# Mutating a minibinder against a bacterial DUF4286 family protein

The target, a DUF4286 family protein: MSDLPEHMLIVTARVDPSVESEWNHWYDAVHLPEILDCPGFLDARRYVTAFDGQREYVTVYRLASPTALDGEIFNARRGWYQFAAHVTATVRAFTALKMETGS

The starting minibinder, 84 residues: MSELVKKALEAIEAFEKNGKSSEARDLFAAILFMVKKGMSLEDLKEFREELLEIRKNSGNKSQLLKNMIEALISFTEEQIEKKQ

Backbone model:
Amino acid sequence: MSDLPEHMLIVTARVDPSVESEWNHWYDAVHLPEILDCPGFLDARRYVTAFDGQREYVTVYRLASPTALDGEIFNARRGWYQFAAHVTATVRAFTALKMETGS
Amino acid sequence: MSELVKKALEAIEAFEKNGKSSEARDLFAAILFMVKKGMSLEDLKEFREELLEIRKNSGNKSQLLKNMIEALISFTEEQIEKKQ
Repeated sequence: MSDLPEHMLIVTARVDPSVESEWNHWYDAVHLPEILDCPGFLDARRYVTAFDGQREYVTVYRLASPTALDGEIFNARRGWYQFAAHVTATVRAFTALKMETGS
Repeated sequence: MSELVKKALEAIEAFEKNGKSSEARDLFAAILFMVKKGMSLEDLKEFREELLEIRKNSGNKSQLLKNMIEALISFTEEQIEKKQ
């Protein structure tokens, strides 16, 4: 069985260095757990790249299905709240690529 | 300053119990800013000791509040290190 998700939500983010520590503490303590508590969110991991003194963060959420993103609870909890002016982010869902044969 | 933060944690718990999760999260972010901007090294050291006591007594608190307490301890220790 593959450890890689069948459906995932990828969040990329850059954050102003002036609030980076606050944002990470908030994200890890509060935001990530509350998103994971939403229906259809199964697991998550955060990653960071280290290059040229600029950091880019990635969160990968394993989803039960793409319909996890339609839920009222998730849509009420998403967003950057007080950090919004300091964060540049992309949010996109992916589903494992299925190779179809012509037979 | 630390008394204000303790009152803010109580407010977060009340928000959570009333289904006001986004308000609780916003207030937590404000606490992080207050710790960074509003506390001297002496204040931070005192606050850290208060947070450790709060953690000892937090067994019956929600997982969200437990996470917040741990994050505050970690953040406060980071701020102490930066100011030493």

Binder helices 2 and 4 face a site comprising target helix residues S21, E22, H25, W26, A29, V30, P33, E34, A76 and R77, and target loop residues S18, Y81, Q82 and F83. All structures and binding outcomes here are computed, not measured.

Each step mutates the reference, the best design so far. Residues belong to the binder unless marked as the target's.

## Helix 2 and the target's aromatic residues

R25 forms a salt bridge with target E34 and touches target V30, R77 and Y81. Does R25W weaken or strengthen the association? It weakens it, by prediction. No reliable pose emerges, perhaps because a bulky ring suits this partly polar spot poorly.

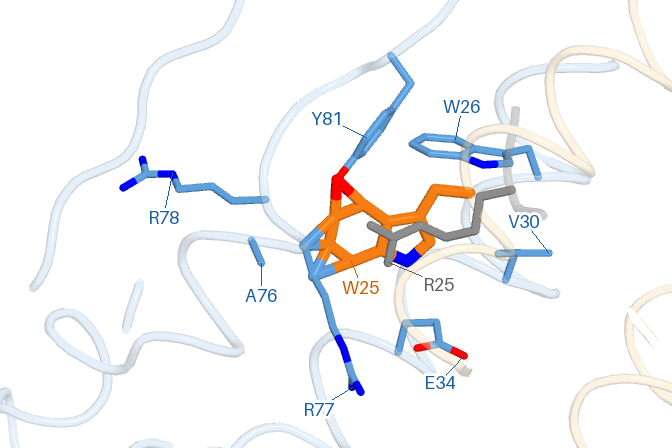
R25W near target W26, E34 and Y81, with the old side chain gray, the new one orange and target residues blue. In every panel, a dashed line is a polar contact in that particular model; only those that persist from model to model count as bonds in the text.

E23 has no lasting contact, while D26 touches target Y81 and Q82. Is E23D+D26K a better, worse or equivalent binder? Worse, as modelled, with an uncertain pose. Charge reversal at 26 may contribute, but neither mutation is isolated.

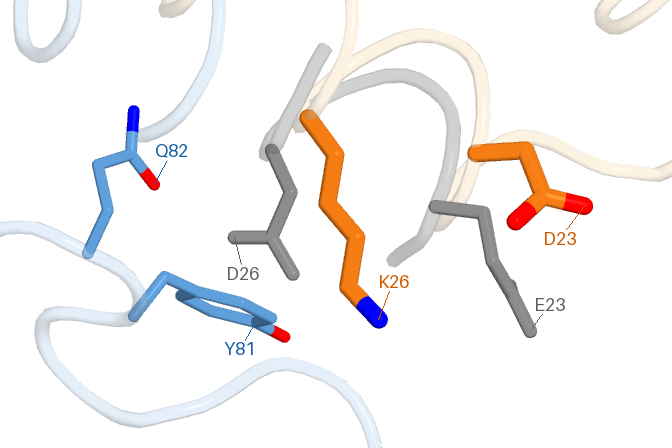
E23D+D26K with target Y81 and Q82.

K36 pairs with target E22 and hydrogen-bonds to the backbone of target S18. Is there any benefit from D26K+K36H, which also replaces the aspartate beside target Y81? None, it is a predicted liability. The complex is not confidently placed. Histidine, shorter and mostly neutral, probably cannot keep the salt bridge, though D26K may share the blame.

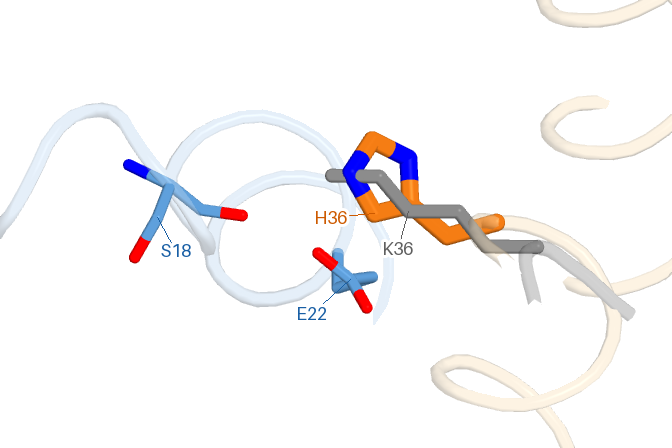
K36H with target S18 and E22.

L27 makes no stable contact, while L32 rests against target E22, H25 and W26. Does L27F+L32F improve, impair or maintain binding? It likely impairs it. Without a dependable pose, crowding at 32 is only a guess.

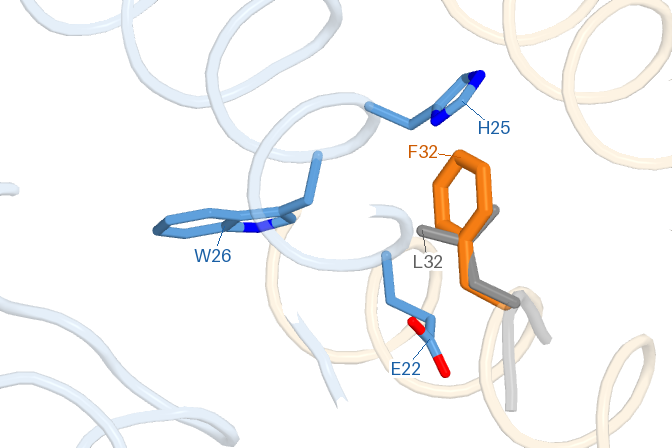
L32F with target E22, H25 and W26.

Binder A29 touches target Q82 and F83, while E23 has no steady partner there. Would E23K+A29L make binding stronger? Yes, it is expected to, and it becomes the reference. L29 also reaches target W26, although L32 loses that contact and D26 loses its backbone hydrogen bond to target Q82. K23 stays unengaged, so leucine filling space among the aromatic rings is the likelier, unproven, cause.

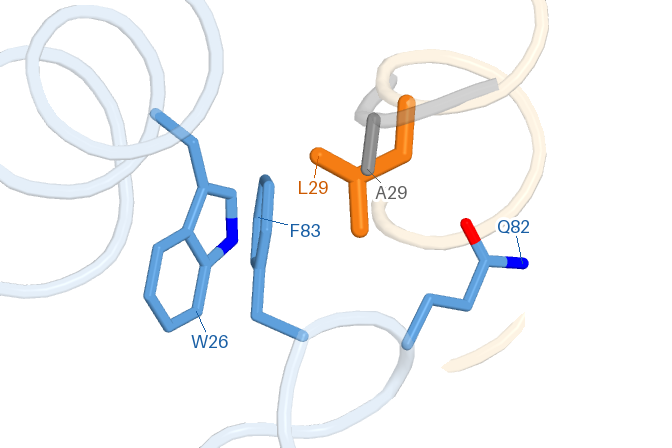
A29L with target W26, Q82 and F83.

## Helix 4 and the margins of helix 2

D26 now grazes target Q82, and L64 leans on target V30. Does D26S+L64Y strengthen or weaken the association? The prediction is that it weakens it. S26 has no lasting contact, Y64 only brushes target A29, V30 and E34, and N67 loses its hold on target A29. Tyrosine may be too large here.

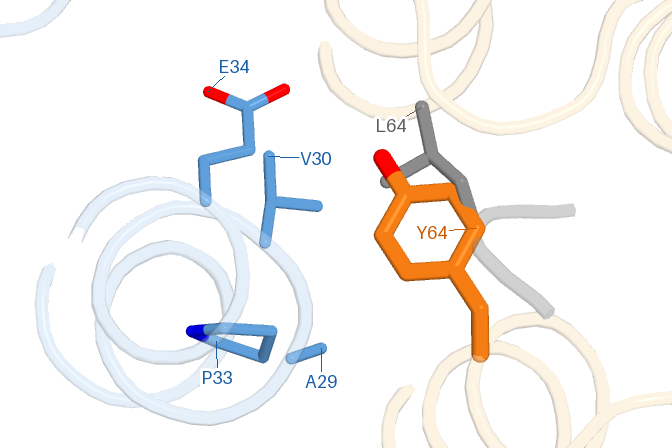
L64Y with target A29, V30, P33 and E34.

L32 touches target E22, and M68 touches target V30. Is L32F+M68Y better, worse or equivalent? It is a far worse binder in the model. No trustworthy pose results, possibly because the added rings obstruct close packing.

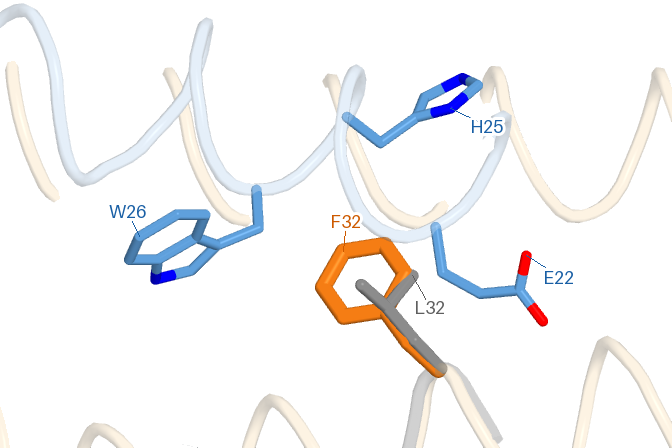
L32F, laid onto the earlier design's pose, with target E22, H25 and W26.

S22 has no steady target partner. Is there any benefit from S22P? None, the computed effect is harmful. P22 is also unengaged. K20 gains a salt bridge to target D37, but R25 loses its own to target E34, and N67 and M68 lose contacts. Proline may alter the backbone enough to shift the binder.

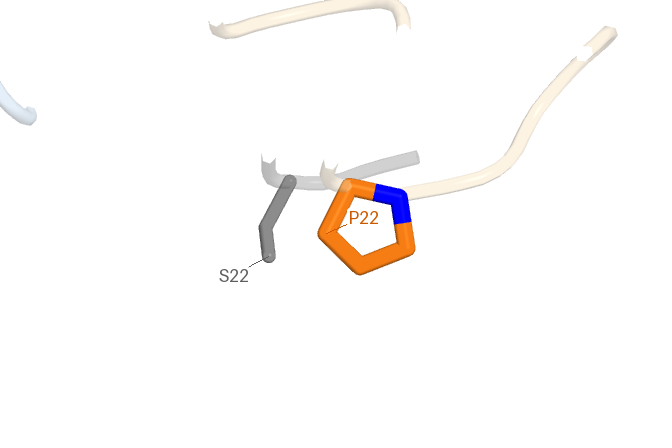
S22P, with no target residue close enough to draw.

Does L64Y alone, replacing the leucine against target V30, improve, impair or maintain binding? It likely impairs it. Y64 merely skims target A29, N67 loses its hydrogen bond there, and M68 leaves target V30. The ring seems to unseat helix 4, which could also explain the D26S+L64Y result.

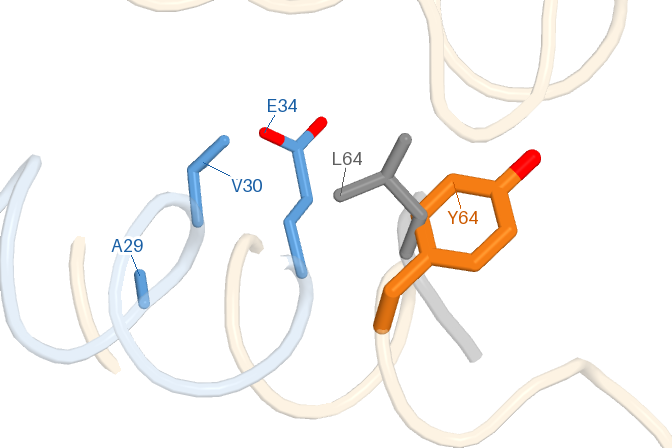
L64Y with target A29, V30 and E34.

L27 does not steadily touch the target. Would the binder hold more strongly with L27I? No, predicted binding stays about the same, and the reference is kept. I27 is equally uninvolved, as fits a conservative swap outside the interface.

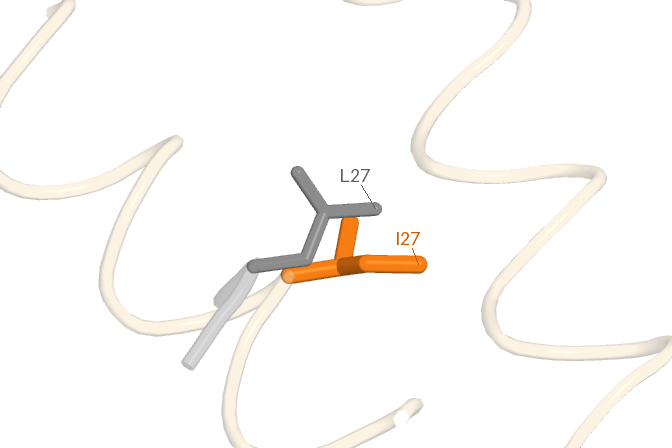
L27I, with no target residue within drawing range.

E78 hydrogen-bonds to target S21. Does E78D weaken or strengthen the association? It weakens the modelled association and leaves the pose in doubt. The charge is unchanged, so the shorter reach probably matters.

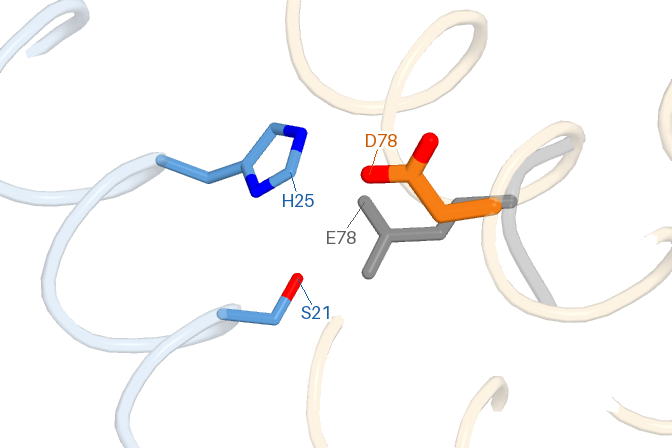
E78D with target S21 and H25.

L64 meets target V30, and F75 lies across target S21, E22 and H25. Is L64H+F75L better, worse or equivalent? Far worse, by prediction, with no convincing pose. Both mutations plausibly reduce nonpolar packing, but their shares are unknown.

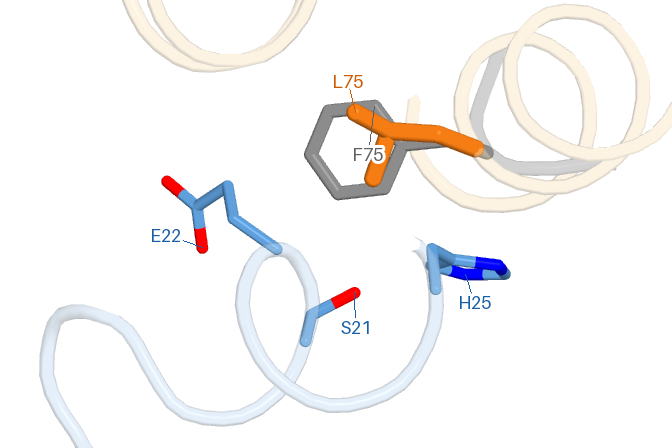
F75L with target S21, E22 and H25.

A30 lacks a lasting contact. Does A30F bring any benefit? No, it is an expected liability. F30 finds no partner, L64 leaves target V30, and N67 loses its hydrogen bond to target A29. The bulk may disturb the fit indirectly.

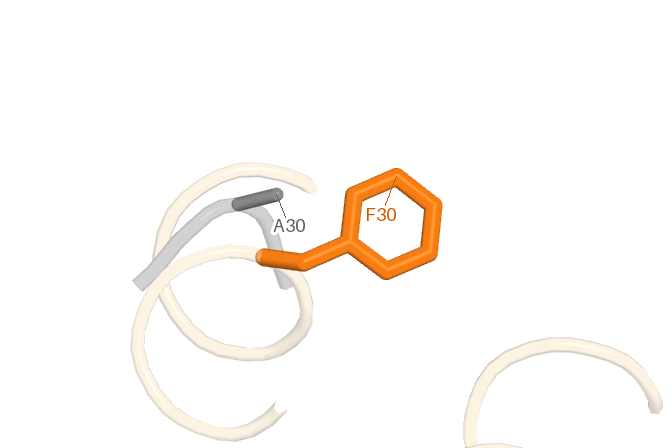
A30F, with no target residue near enough to show.

## Helix 2 beside target E34, Y81 and Q82

R25 still pairs with target E34 and touches target V30 and Y81. Does R25N improve, impair or maintain binding? It likely improves it greatly, and becomes the reference. N25 hydrogen-bonds to target W26 and E34 and rests on target Y81, while binder S21 regains a hydrogen bond to target E34. A compact polar group apparently fits better than a long charged one.

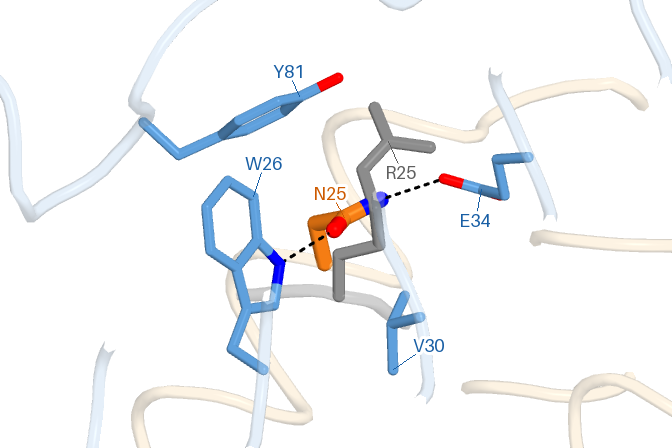
R25N with target W26, V30, E34 and Y81.

N25 bonds to target W26 and E34, while E50, on helix 3, has no steady contact. Would N25R+E50Y make binding stronger? No, it is predicted to weaken sharply. The pose is unreliable. Losing asparagine's bonds is a plausible cause, though E50Y may contribute.

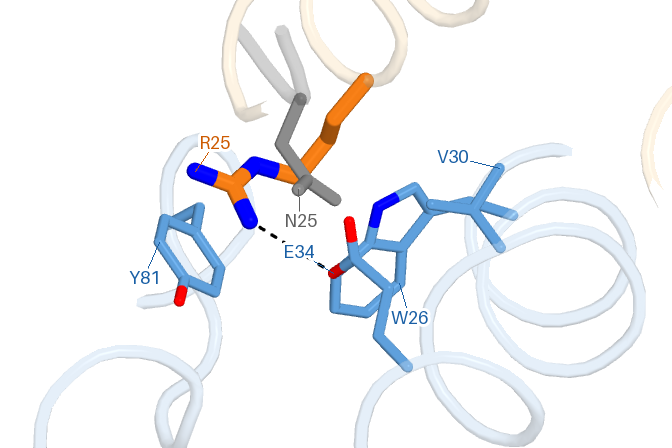
N25R with target W26, V30, E34 and Y81.

The D26 backbone hydrogen-bonds to target Q82, which A30 grazes. Does D26S+A30V weaken or strengthen the association? It strengthens it in the model, and becomes the reference. Both positions keep their contacts, and E78 gains a hydrogen bond to target H25. The local contacts do not explain the gain or show which mutation supplies it.

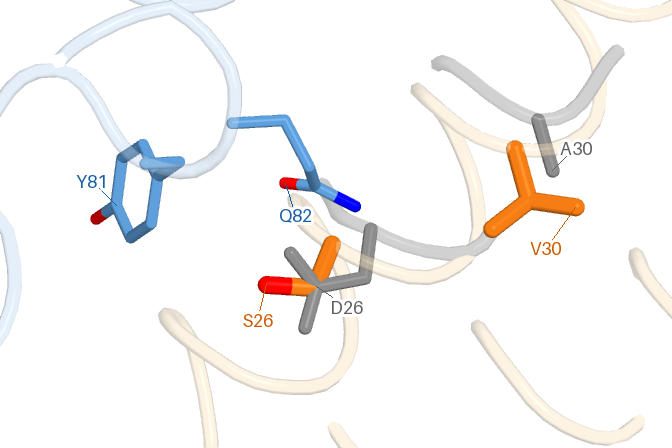
D26S+A30V with target Y81 and Q82.

S22 now rests on target Y81, while L27 remains unengaged. Is S22P+L27I better, worse or equivalent? Far worse, as computed. P22 only brushes target A76, and despite new contacts elsewhere, binder S21 and S26 lose their hydrogen bonds and M68 leaves target V30. Proline is the likelier cause, given each mutation's earlier result alone.

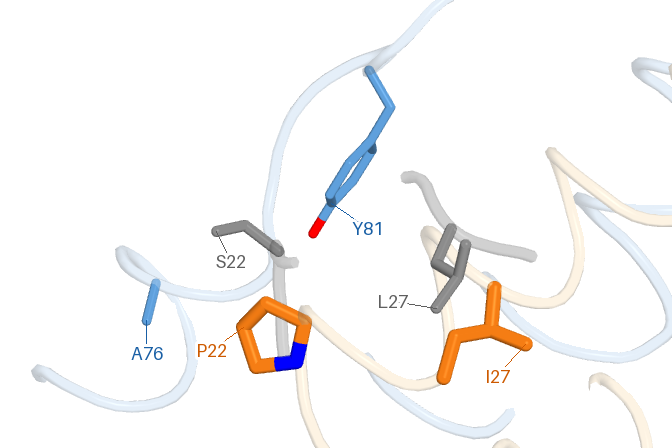
S22P+L27I with target A76 and Y81.

Is there any benefit from N25R alone, replacing the asparagine bonded to target W26 and E34? None, it is a large predicted liability. R25 restores the salt bridge to target E34 but has no bond to target W26, and binder S21, S26 and E78 each lose a hydrogen bond. Arginine's length seems to displace this network.

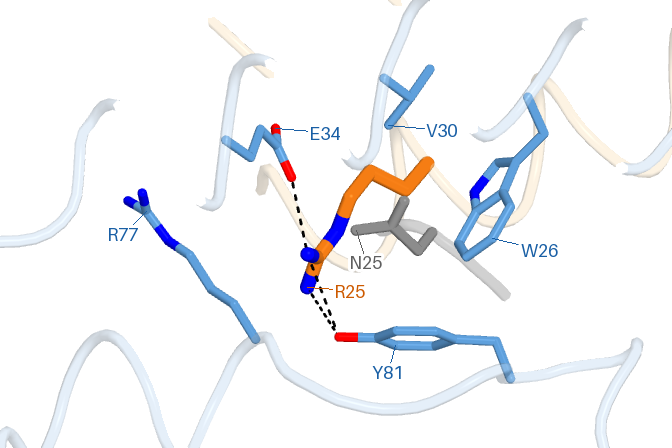
N25R with target W26, V30, E34, R77 and Y81.

## The whole interface

The best design carries E23K+R25N+D26S+A29L+A30V and is predicted to bind far better than the start, with a confidently modelled interface.

Its sequence: MSELVKKALEAIEAFEKNGKSSKANSLFLVILFMVKKGMSLEDLKEFREELLEIRKNSGNKSQLLKNMIEALISFTEEQIEKKQ

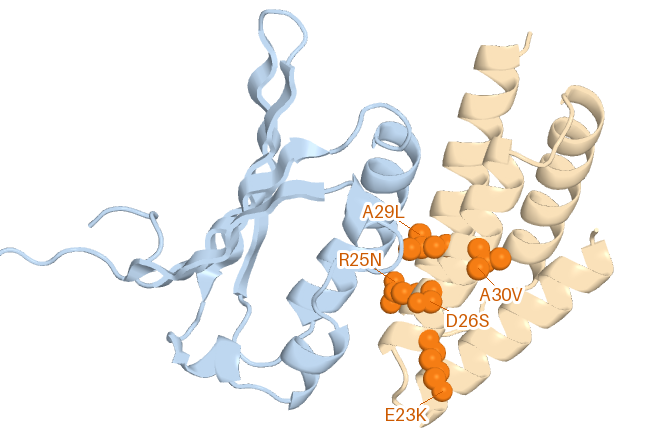
The final complex, target pale blue and binder pale orange, with side chains that differ from the start as orange spheres.

On helix 2, the predictions favor a short polar side chain at 25, where asparagine bonds to target W26 and E34. They also favor leucine at 29 against target W26 and F83, and serine at 26 with valine at 30 beside target Q82, although these arrive in paired mutations. F28, L32 and F33 supply nonpolar packing, while binder S21 and K36 engage target E34 and E22 respectively.

On helix 4, the favored design keeps M68 on target V30, F75 across target S21, E22 and H25, and hydrogen bonds from N67, S74 and a full-length glutamate at 78.

The predictions disfavor arginine or tryptophan at 25, proline at 22, large aromatic rings at 30 or 64, and aspartate at 78. D26K, L32F, K36H, L64H, M68Y and F75L are also suspect, though seen only in pairs.